An antibody against this site on a heme-degrading domain-containing protein from Bacillota faces a mixed chemical problem. Aromatic and aliphatic side chains lie among acids, bases and amides, so the binder must cover greasy surface while offering partners to the polar groups it takes out of water. All structures here are computed, and every effect on binding should be read as a prediction rather than a measurement.

Target sequence: MDKHQVIQDEQKVVFNEFTHELGFKIAQRIIEKVKERQLKSVGVRILFDDLLVFQYLMDGKSEDNWLKRKEKTVLDSGHSSLYVFFHQEDYKDWLNDEQYAVCGGGFPIIINDEVRGVIGVSGLKHDEDHALLTETVREFI

Starting antibody Fv: VH: EVQLVESGGGLVQPGGSLRLSCAASGFILIRSYMNWVRQAPGKGLEWVSWISGRKGTTYYADSVKGRFTISRDNAKNSLSLQMNSLRDEDTAVYYCARNIHTEFSRTVAVWGQGTTVTVSS VL: DIQMTQSPSSVSASVGDRVTITCRASQGIDDKLAWYQQKPGKAPKFLIYAASILYSGVPSRFSGSGSGTDFTLTISSLQPEDFATYYCLQSYDDAYTFGGGTKVEIK

In silico complex, binder last:
């Protein structure tokens, strides 16, 4: 995963529409992939139009606030949290601030070029969180 | 710009006490892990203590546990190290330092210039 | 506590040389290792975190590698400003520990 691929993800992983039901289906599919691939447990969180739609922590995943930190990173930057990681010179103080997550696993829900929400995954290596998230969303768009 | 400026160092007798301060600017201190790290003359770096962000959990090196207390004053955006029962081996330059903290890494990143503590009779 | 053994304790090198410094942990620390540069009378400067990620503004001639117990800092082509003492730090557990340092000096 490199800087160019993350930019392409943000351009291509976009929605015509998003519903709470679609969000729930996406989260279920993420969890299924984790189980099928025997990966470490993850947490999944979805915010849409300022409403918490879904948060689920698989057995063995601790609550450590990284989902909320990734969410805020996406909301305040307008970009995925992996984009922020590759552009950290533009986000100098966020790397050292507990409100933010300068690492992959947060991704904007983009409709008509507007960030309408966030899908977050936490528990794998940060580039793997990003890849699992975007790969899964591509199945639904 | 992030800046850390230590003060309060000086000469003190064994068994004495000293309080170090670290003025922080360019960030909100309560949102960061903060550290004290020291370096004795001609020696390497030794981590002393950290304090977590908003929760304020503290941790200490065994060499100072029970004698040193890390704290912060959020109104002044400053970090402190209260040092009691000082010993000759506590003689060092003391650095205030801020962590980076991401899901995959938490480590010491931004350093102040240091303040010198000399413990001798 | 986790012990960090750094080697060599010193190395003499010329400008343009490739310099390799190693750090070994007494137990597995995953990739929870950082590297620092320190010049006499100055505060340490942060170079690398998570074993291999360069901190912002650090020249690309610096690189880090390793995971588990064995870690390496490499300077691909030594510059005059790189003569300094280098330290590793583990932050895997709550009690952080530095290596003993490696002095890189002019030959």
């Amino acid at each position: 995963m490199d800087k160019h691929q993350v930019i392409q993800d943000e351009q291509k992983v976009v929605f015509n529409e998003f519903t709470h039901e679609l969000g729930f289906k996406i989260a279920q599919r993420i969890i299924e992939k984790v189980k099928e691939r025997q990966l470490k447990s993850v947490g999944v969180r979805i915010l849409f139009d300022d409403l918490l739609v879904f948060q689920y922590l698989m057995d063995g995943k601790s609550e450590d606030n990284w989902l909320k930190r990734k969410e805020k990173t996406v909301l305040d930057s307008g970009h995925s949290s992996l984009y922020v990681f590759f552009h950290q010179e533009d986000y100098k103080d966020w790397l050292n601030d507990e409100q933010y997550a300068v690492c992959g696993g947060g991704f904007p829900i983009i409709i008509n070029d507007e960030v309408r929400g966030v899908i977050g995954v936490s528990g794998l290596k940060h580039d793997e969180d990003h890849a699992l998230l975007t790969e899964t969303v591509r199945e639904f768009i | 710009e992030v800046q850390l400026v230590e003060s309060g160092g000086g000469l003190v007798q064994p068994g004495g006490s000293l309080r170090l301060s670290c003025a922080a600017s360019g960030f909100i201190l309560i949102r960061s892990y903060m550290n004290w790290v020291r370096q004795a003359p001609g020696k390497g770096l030794e981590w002393v203590s950290w304090i977590s962000g908003r929760k304020g959990t503290t941790y200490y090196a065994d060499s100072v546990k029970g004698r040193f207390t890390i704290s912060r004053d959020n109104a002044k955006n400053s970090l402190s190290l209260q040092m009691n029962s000082l010993r000759d081996e506590d003689t060092a330059v003391y650095y205030c330092a801020r962590n980076i903290h991401t899901e995959f890494s938490r480590t010491v990143a931004v350093w102040g210039q240091g303040t010198t503590v000399t413990v001798s009779s | 506590d986790i012990q960090m053994t750094q080697s060599p304790s010193s190395v003499s090198a010329s400008v343009g040389d490739r310099v390799t410094i190693t750090c070994r942990a007494s137990q597995g620390i995953d990739d929870k290792l950082a590297w620092y540069q320190q010049k006499p009378g100055k505060a340490p400067k942060f170079l690398i975190y998570a074993a291999s990620i360069l901190y912002s503004g650090v020249p690309s001639r610096f690189s880090g590698s390793g995971s588990g117990t064995d870690f390496t800092l490499t300077i691909s082509s030594l510059q005059p400003e790189d003569f300094a003492t280098y330290y590793c730090l583990q932050s895997y557990d709550d009690a952080y520990t530095f290596g003993g340092g490696t002095k890189v000096e002019i030959k």

Numbering runs sequentially along each chain. Each mutant is built on the best design so far, the incumbent, and compared with it.

The starting design has no reliably modeled binding position, so its contacts are unknown. What follows from heavy-chain R31H+F104W, in CDR-H1 and CDR-H3?

Prediction: The mutant ranks worse, and the start remains the incumbent. With a mostly neutral ring at 31 and a larger one at 104, placement is still uncertain, so contacts offer no explanation.

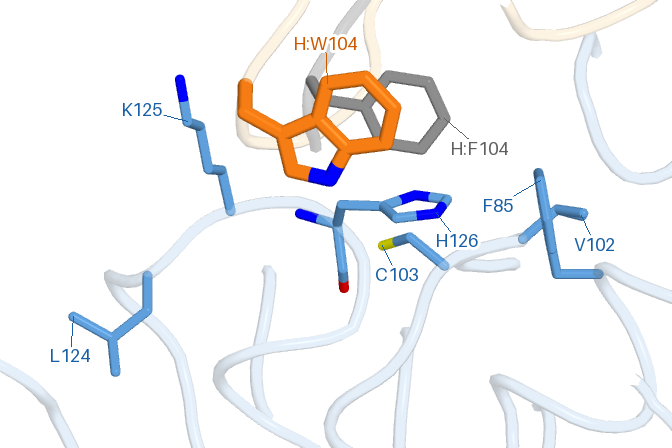
Heavy-chain F104W near target Phe85, Cys103 and His126, with the old side chain gray, the new one orange and target residues blue. Only one of the repeated predictions is pictured each time, with dashes for its possible hydrogen bonds; the text follows the consensus of the predictions, so the two can differ.

Heavy-chain Ile100 is an aliphatic CDR-H3 residue with no assigned partner. How does the polar ring of I100H compare?

Prediction: Predicted affinity decreases. The antibody again lacks a dependable position, leaving the cause open.

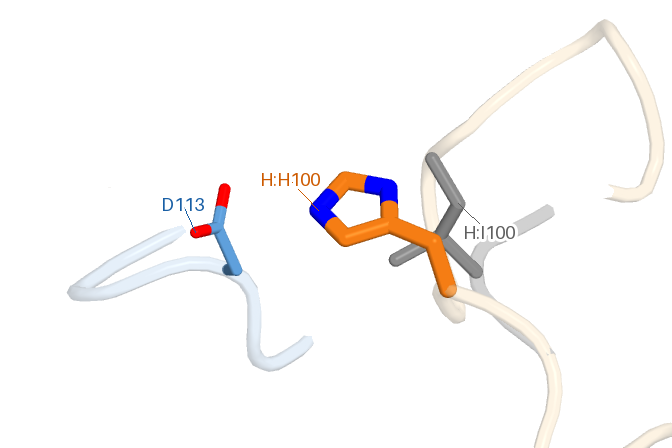
Heavy-chain I100H near target Asp113, with the old binder laid onto the new pose.

What happens when heavy-chain G53H adds a side chain to CDR-H2, whose contacts are also unknown?

Prediction: This is predicted to be deleterious, and the complex stays ill-defined. Glycine may permit a loop shape that histidine resists, though no contacts support this.

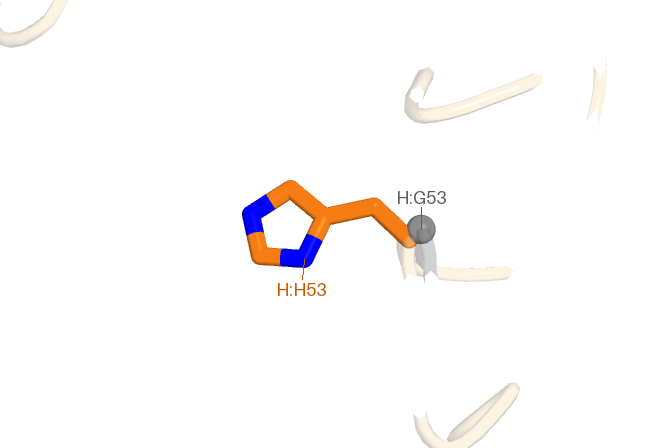
Heavy-chain G53H, with the old binder laid onto the new pose and no target residue close enough to draw.

Light-chain Tyr55 lies in CDR-L2, as yet without a known partner. What does Y55K, a flexible cation for an aromatic ring, do?

Prediction: Lysine ranks worse, so the start is kept. Neither model is certain enough to show why.

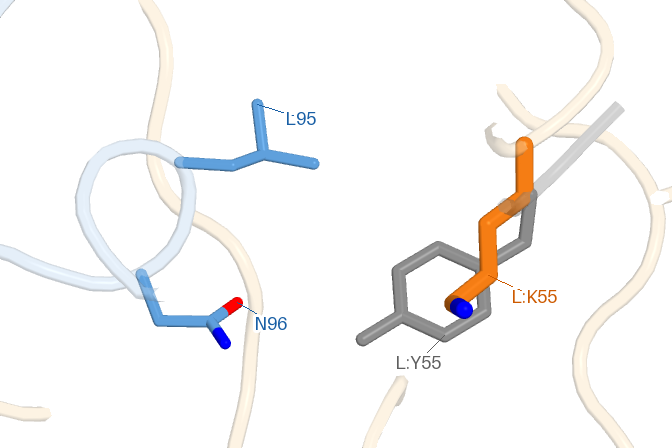
Light-chain Y55K beside target Leu95 and Asn96.

Heavy-chain Asn99, near the base of CDR-H3, likewise has no defined contacts. How does N99S fare?

Prediction: It ranks far better and becomes the incumbent. The antibody now takes a well-defined position, with the backbone of heavy-chain Ser99 hydrogen bonding to target Asn96. Since that bond does not use the side chain, serine may help indirectly, its small size letting the loop settle.

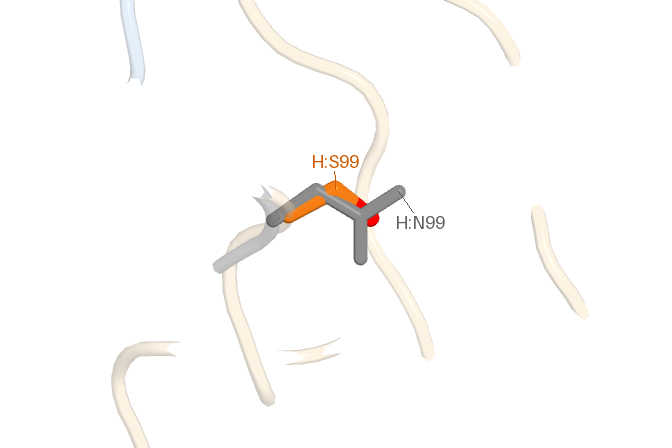
Heavy-chain N99S, with no target residue close enough to draw.

Heavy-chain Arg31 lies against target Asp97 and Gln99 and shares a backbone hydrogen bond with Glu98. Heavy-chain His101 rests on target Trp66, its backbone bonding to Arg69 and Leu95. What does R31N+H101E do?

Prediction: The pair is predicted to destabilize the complex. Asn31 touches target Glu98, while Glu101 keeps Trp66 and forms a salt bridge with Arg69. The backbone bonds disappear, as do the contacts of heavy-chain Tyr33 with target Glu98 and heavy-chain Thr102 with target Leu95. The ion pair apparently cannot repay these losses.

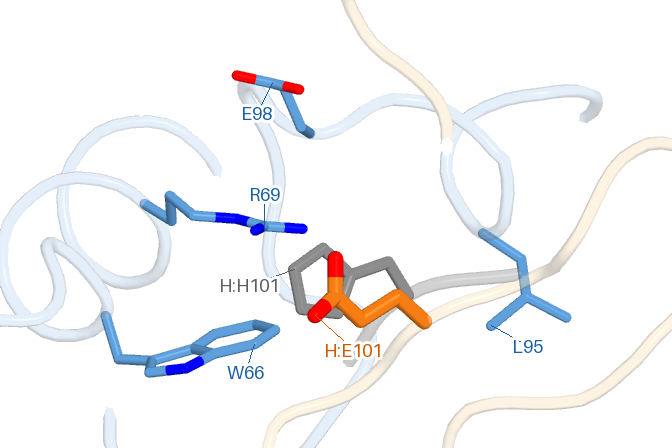
Heavy-chain H101E among target Trp66, Arg69, Leu95 and Glu98.

In CDR-H3, heavy-chain Thr102 contacts target Leu95 and Cys103. Heavy-chain Glu103 lies against target Trp66, pairs with Lys70 and hydrogen bonds to Ser122 and the Gly123 backbone, though close to acidic Asp129. How does T102F+E103V rank?

Prediction: It ranks far worse, and the antibody can no longer be placed reliably. Valine cannot make the carboxylate's polar bonds, and phenylalanine may crowd the loop; either could be responsible.

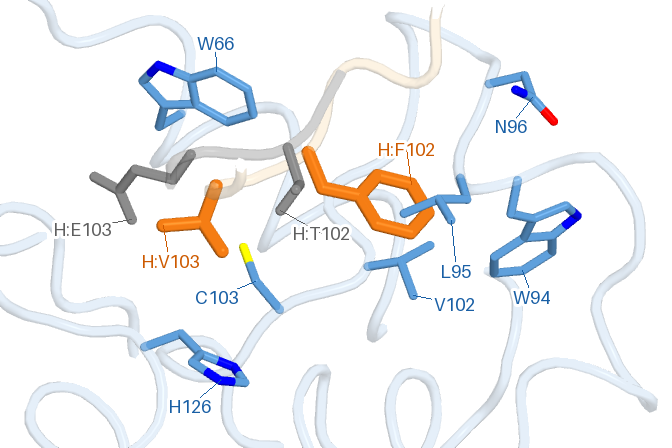
Heavy-chain T102F+E103V laid onto the earlier pose, near target Trp66, Leu95, Val102 and Cys103.

In the incumbent, light-chain Tyr55 leans on target Leu95. What is the effect of Y55N?

Prediction: Predicted affinity decreases sharply, and the binding position becomes uncertain. Lysine also fares poorly here, suggesting that the broad ring covers this leucine in a way neither replacement can.

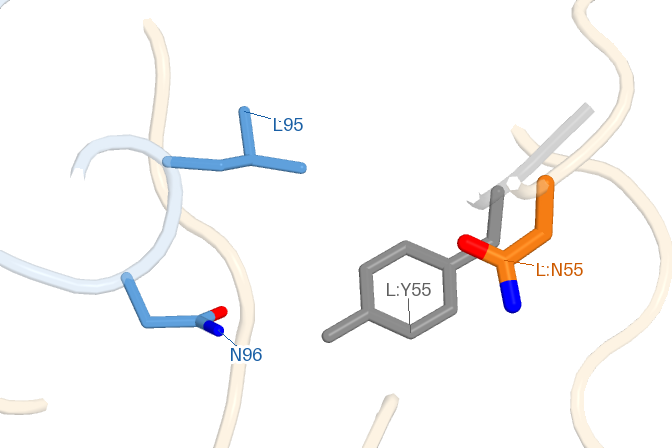
Light-chain Y55N beside target Leu95 and Asn96.

Heavy-chain Ala109, toward the end of CDR-H3, only grazes target Asn96. What comes of adding a hydroxyl with A109S?

Prediction: The mutation is predicted to be beneficial and is carried forward with N99S. Ser109 hydrogen bonds to target Asn96, and heavy-chain His101 gains a bond to target Glu98, although heavy-chain Thr102 leaves target Leu95. The hydroxyl probably helps by satisfying a nearby amide with little added bulk.

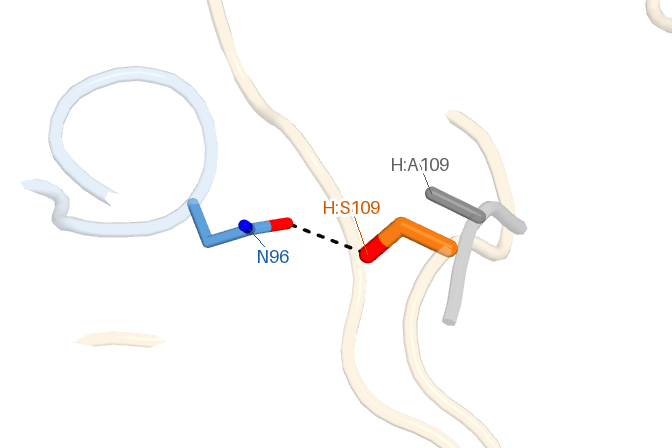
Heavy-chain A109S beside target Asn96.

Heavy-chain Tyr33 in CDR-H1 lies against target Glu98. How does Y33R, a positive charge near that acid, perform?

Prediction: It is predicted to be highly damaging. Arg33 finds no lasting partner. Heavy-chain His101 and Thr102 gain some packing, but the former loses its bonds to target Arg69 and Glu98, and the latter its contact with target Val102. The ring may help position CDR-H3, and a nearby opposite charge does not guarantee a salt bridge.

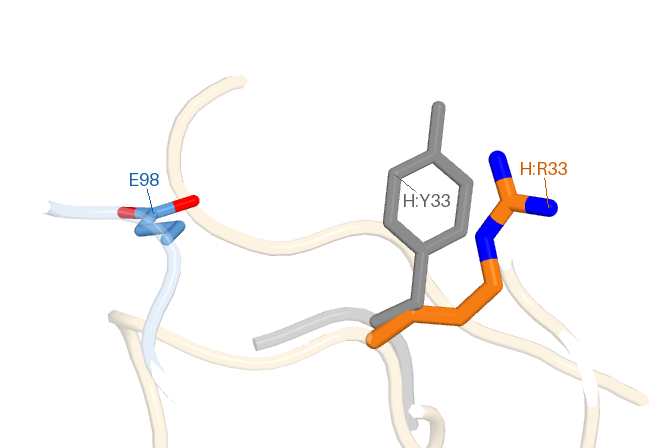
Heavy-chain Y33R beside target Glu98.

Heavy-chain Ile100 now sits against target Leu95. What does the swap to its isomer, I100L, do?

Prediction: The mutant ranks far worse. Leu100 still reaches target Leu95, yet heavy-chain His101, Thr102 and Phe104 lose their links to target Glu98, Val102 and Phe85, respectively. Isoleucine branches closer to the backbone, which plausibly braces the rest of the loop.

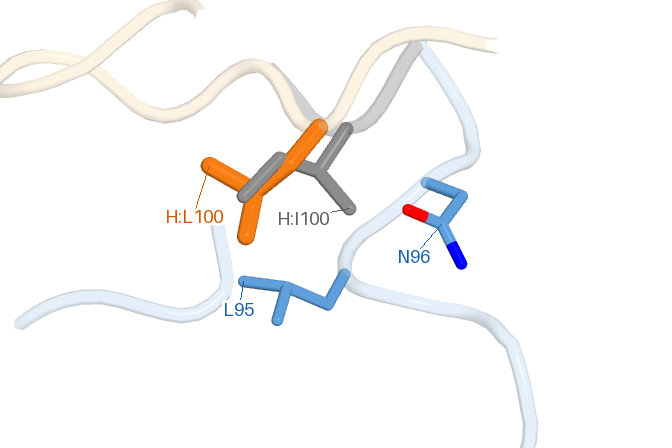
Heavy-chain I100L beside target Leu95 and Asn96.

Light-chain Tyr49, a framework residue, hydrogen bonds to target Gln88 and touches Leu95. What is expected of Y49L?

Prediction: Leucine is predicted to destabilize the complex greatly, and no trustworthy binding position remains. Hydrophobicity alone seems insufficient, since leucine lacks both the flat ring and the hydroxyl.

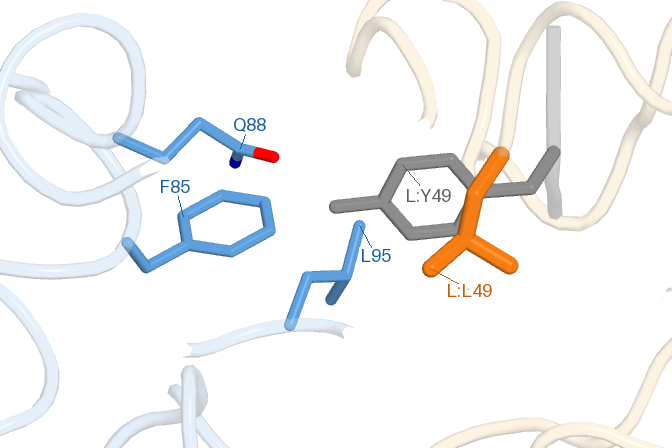
Light-chain Y49L near target Phe85, Gln88 and Leu95.

Heavy-chain His101 engages target Trp66, Arg69, Leu95 and Glu98, while light-chain Tyr49 spans target Gln88 and Leu95. How does heavy-chain H101Y + light-chain Y49V compare with the incumbent?

Prediction: Predicted affinity decreases steeply, with the complex poorly defined. Losing Tyr49 could be enough, as Y49L suggests, so tyrosine at heavy-chain 101 cannot be judged separately.

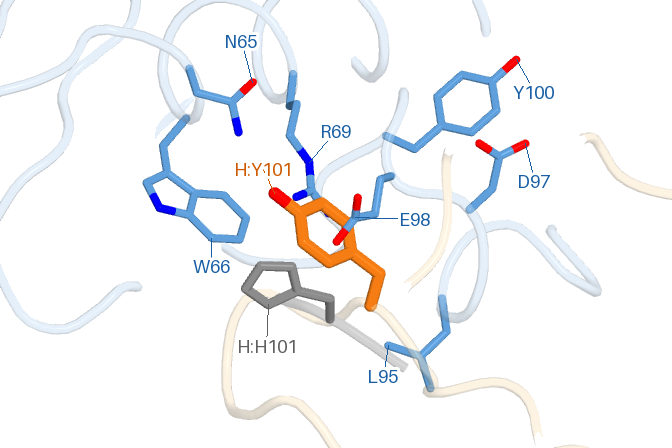
Heavy-chain H101Y laid onto the earlier pose, near target Trp66, Arg69, Leu95 and Glu98.

Heavy-chain Tyr33 contacts target Glu98, and heavy-chain Glu103 bonds to target Lys70, Ser122 and Gly123. What results from Y33K+E103L?

Prediction: The combination is predicted to be strongly deleterious, and its contacts cannot be assigned. It removes both a ring and a salt-bridging acid, each also missing from an earlier poorly ranked mutant, so both losses may contribute.

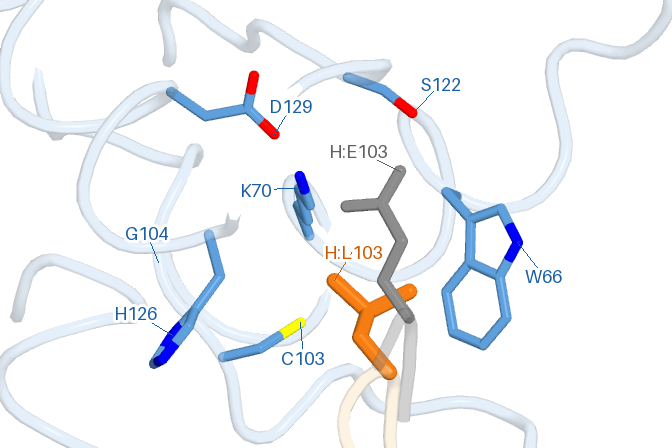
Heavy-chain E103L laid onto the earlier pose, near target Trp66, Lys70, Ser122 and Asp129.

Heavy-chain Ser99 now just brushes target Asn96, while heavy-chain Ile100 meets target Leu95. What happens when S99T+I100Y enlarges both?

Prediction: This mutant ranks far worse and has no dependable placement. The result fits a loop base with little tolerance for changes in shape, although it does not separate the mutations.

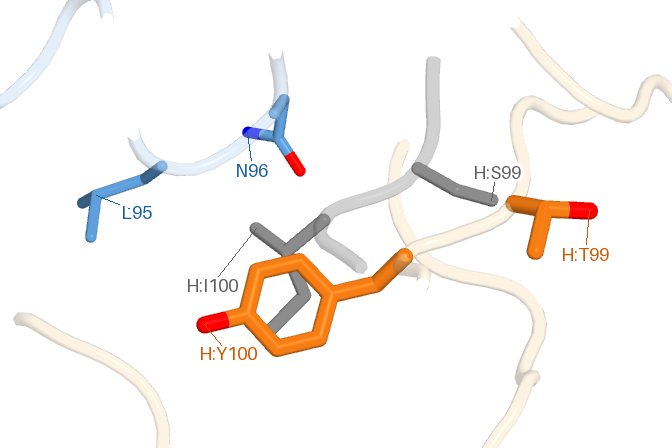
Heavy-chain S99T+I100Y beside target Leu95 and Asn96.

Heavy-chain Arg54 in CDR-H2 makes glancing contact with target Glu98. What does removing its charge with R54N do?

Prediction: The mutation is predicted to be roughly neutral, and the incumbent stays. Asn54 has no persistent partner, while heavy-chain His101 gains packing against target Glu98. The arginine probably contributes little.

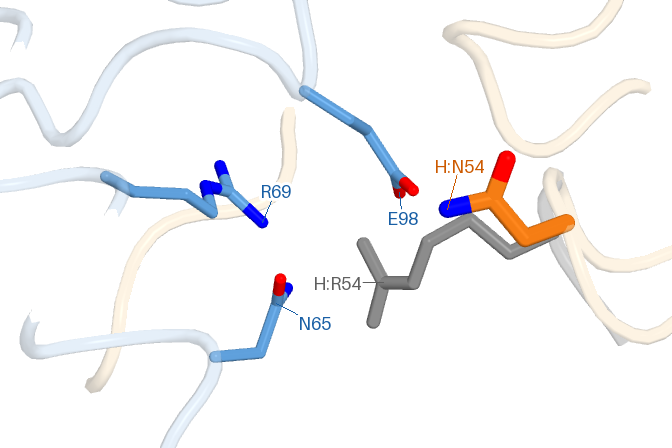
Heavy-chain R54N near target Asn65, Arg69 and Glu98.

Heavy-chain Arg31 still touches target Asp97 and Gln99 and bonds to the backbone of Glu98, the residue that heavy-chain Tyr33 lies against. How does R31N+Y33F fare?

Prediction: Predicted affinity increases, making this the incumbent. Asn31 keeps the backbone bond and target Gln99, and Phe33 still covers target Glu98. Heavy-chain His101 and Thr102 gain packing with target Glu98 and Leu95, respectively, while heavy-chain Glu103 loses its bond to target Gly123. A closer fit of CDR-H3 may explain the gain, but neither mutation can take the credit alone.

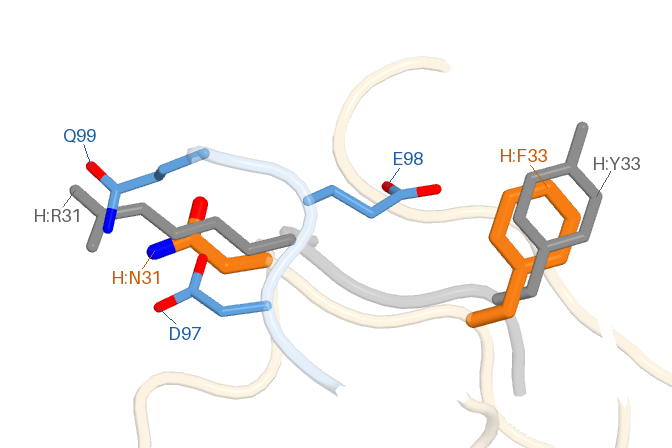
Heavy-chain R31N+Y33F beside target Asp97, Glu98 and Gln99.

The best design overall carries heavy-chain R31N+Y33F+N99S+A109S and ranks far better than the start, with a well-defined predicted interface.

Final sequence: VH: EVQLVESGGGLVQPGGSLRLSCAASGFILINSFMNWVRQAPGKGLEWVSWISGRKGTTYYADSVKGRFTISRDNAKNSLSLQMNSLRDEDTAVYYCARSIHTEFSRTVSVWGQGTTVTVSS VL: DIQMTQSPSSVSASVGDRVTITCRASQGIDDKLAWYQQKPGKAPKFLIYAASILYSGVPSRFSGSGSGTDFTLTISSLQPEDFATYYCLQSYDDAYTFGGGTKVEIK

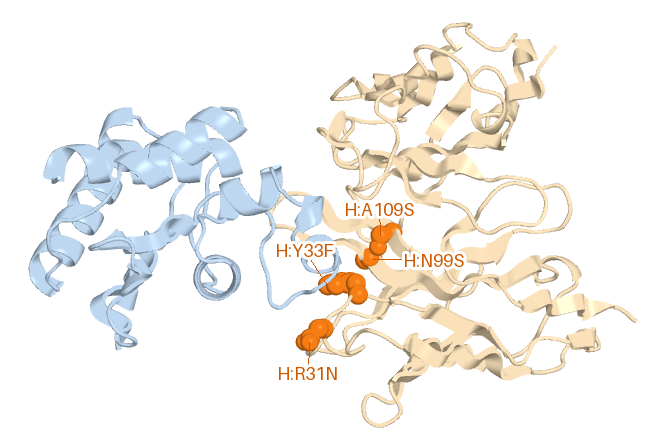
The whole final complex, with the target pale blue, the binder pale orange and side chains that differ from the start as orange spheres.

The predictions favor a binder that surrounds target Leu95 with nonpolar surface and offers hydrogen bonds to neighboring Asn96. Heavy-chain CDR-H3 carries much of this interface. It does best with small serines at 99 and 109, isoleucine at 100, and His101 and Thr102 fitted along the target loop. Heavy-chain Glu103 supplies an acid for target Lys70 and Ser122, and heavy-chain Phe104 a ring for target Phe85, Cys103 and His126.

Around that core, the models favor tyrosines at light-chain 49 and 55, which both cover target Leu95 and bond to Gln88 and Asn96, respectively. Target Glu98 is best met by an aromatic ring at heavy-chain 33 and by the backbones of heavy-chain Asn31 and Gly53, while the arginines at heavy-chain 31 and 54 appear dispensable. The predictions argue against trading interface rings for charged or smaller side chains, enlarging or rebranching heavy-chain 99 and 100, making heavy-chain 102 and 103 hydrophobic together, and accepting a new salt bridge at the cost of backbone hydrogen bonds.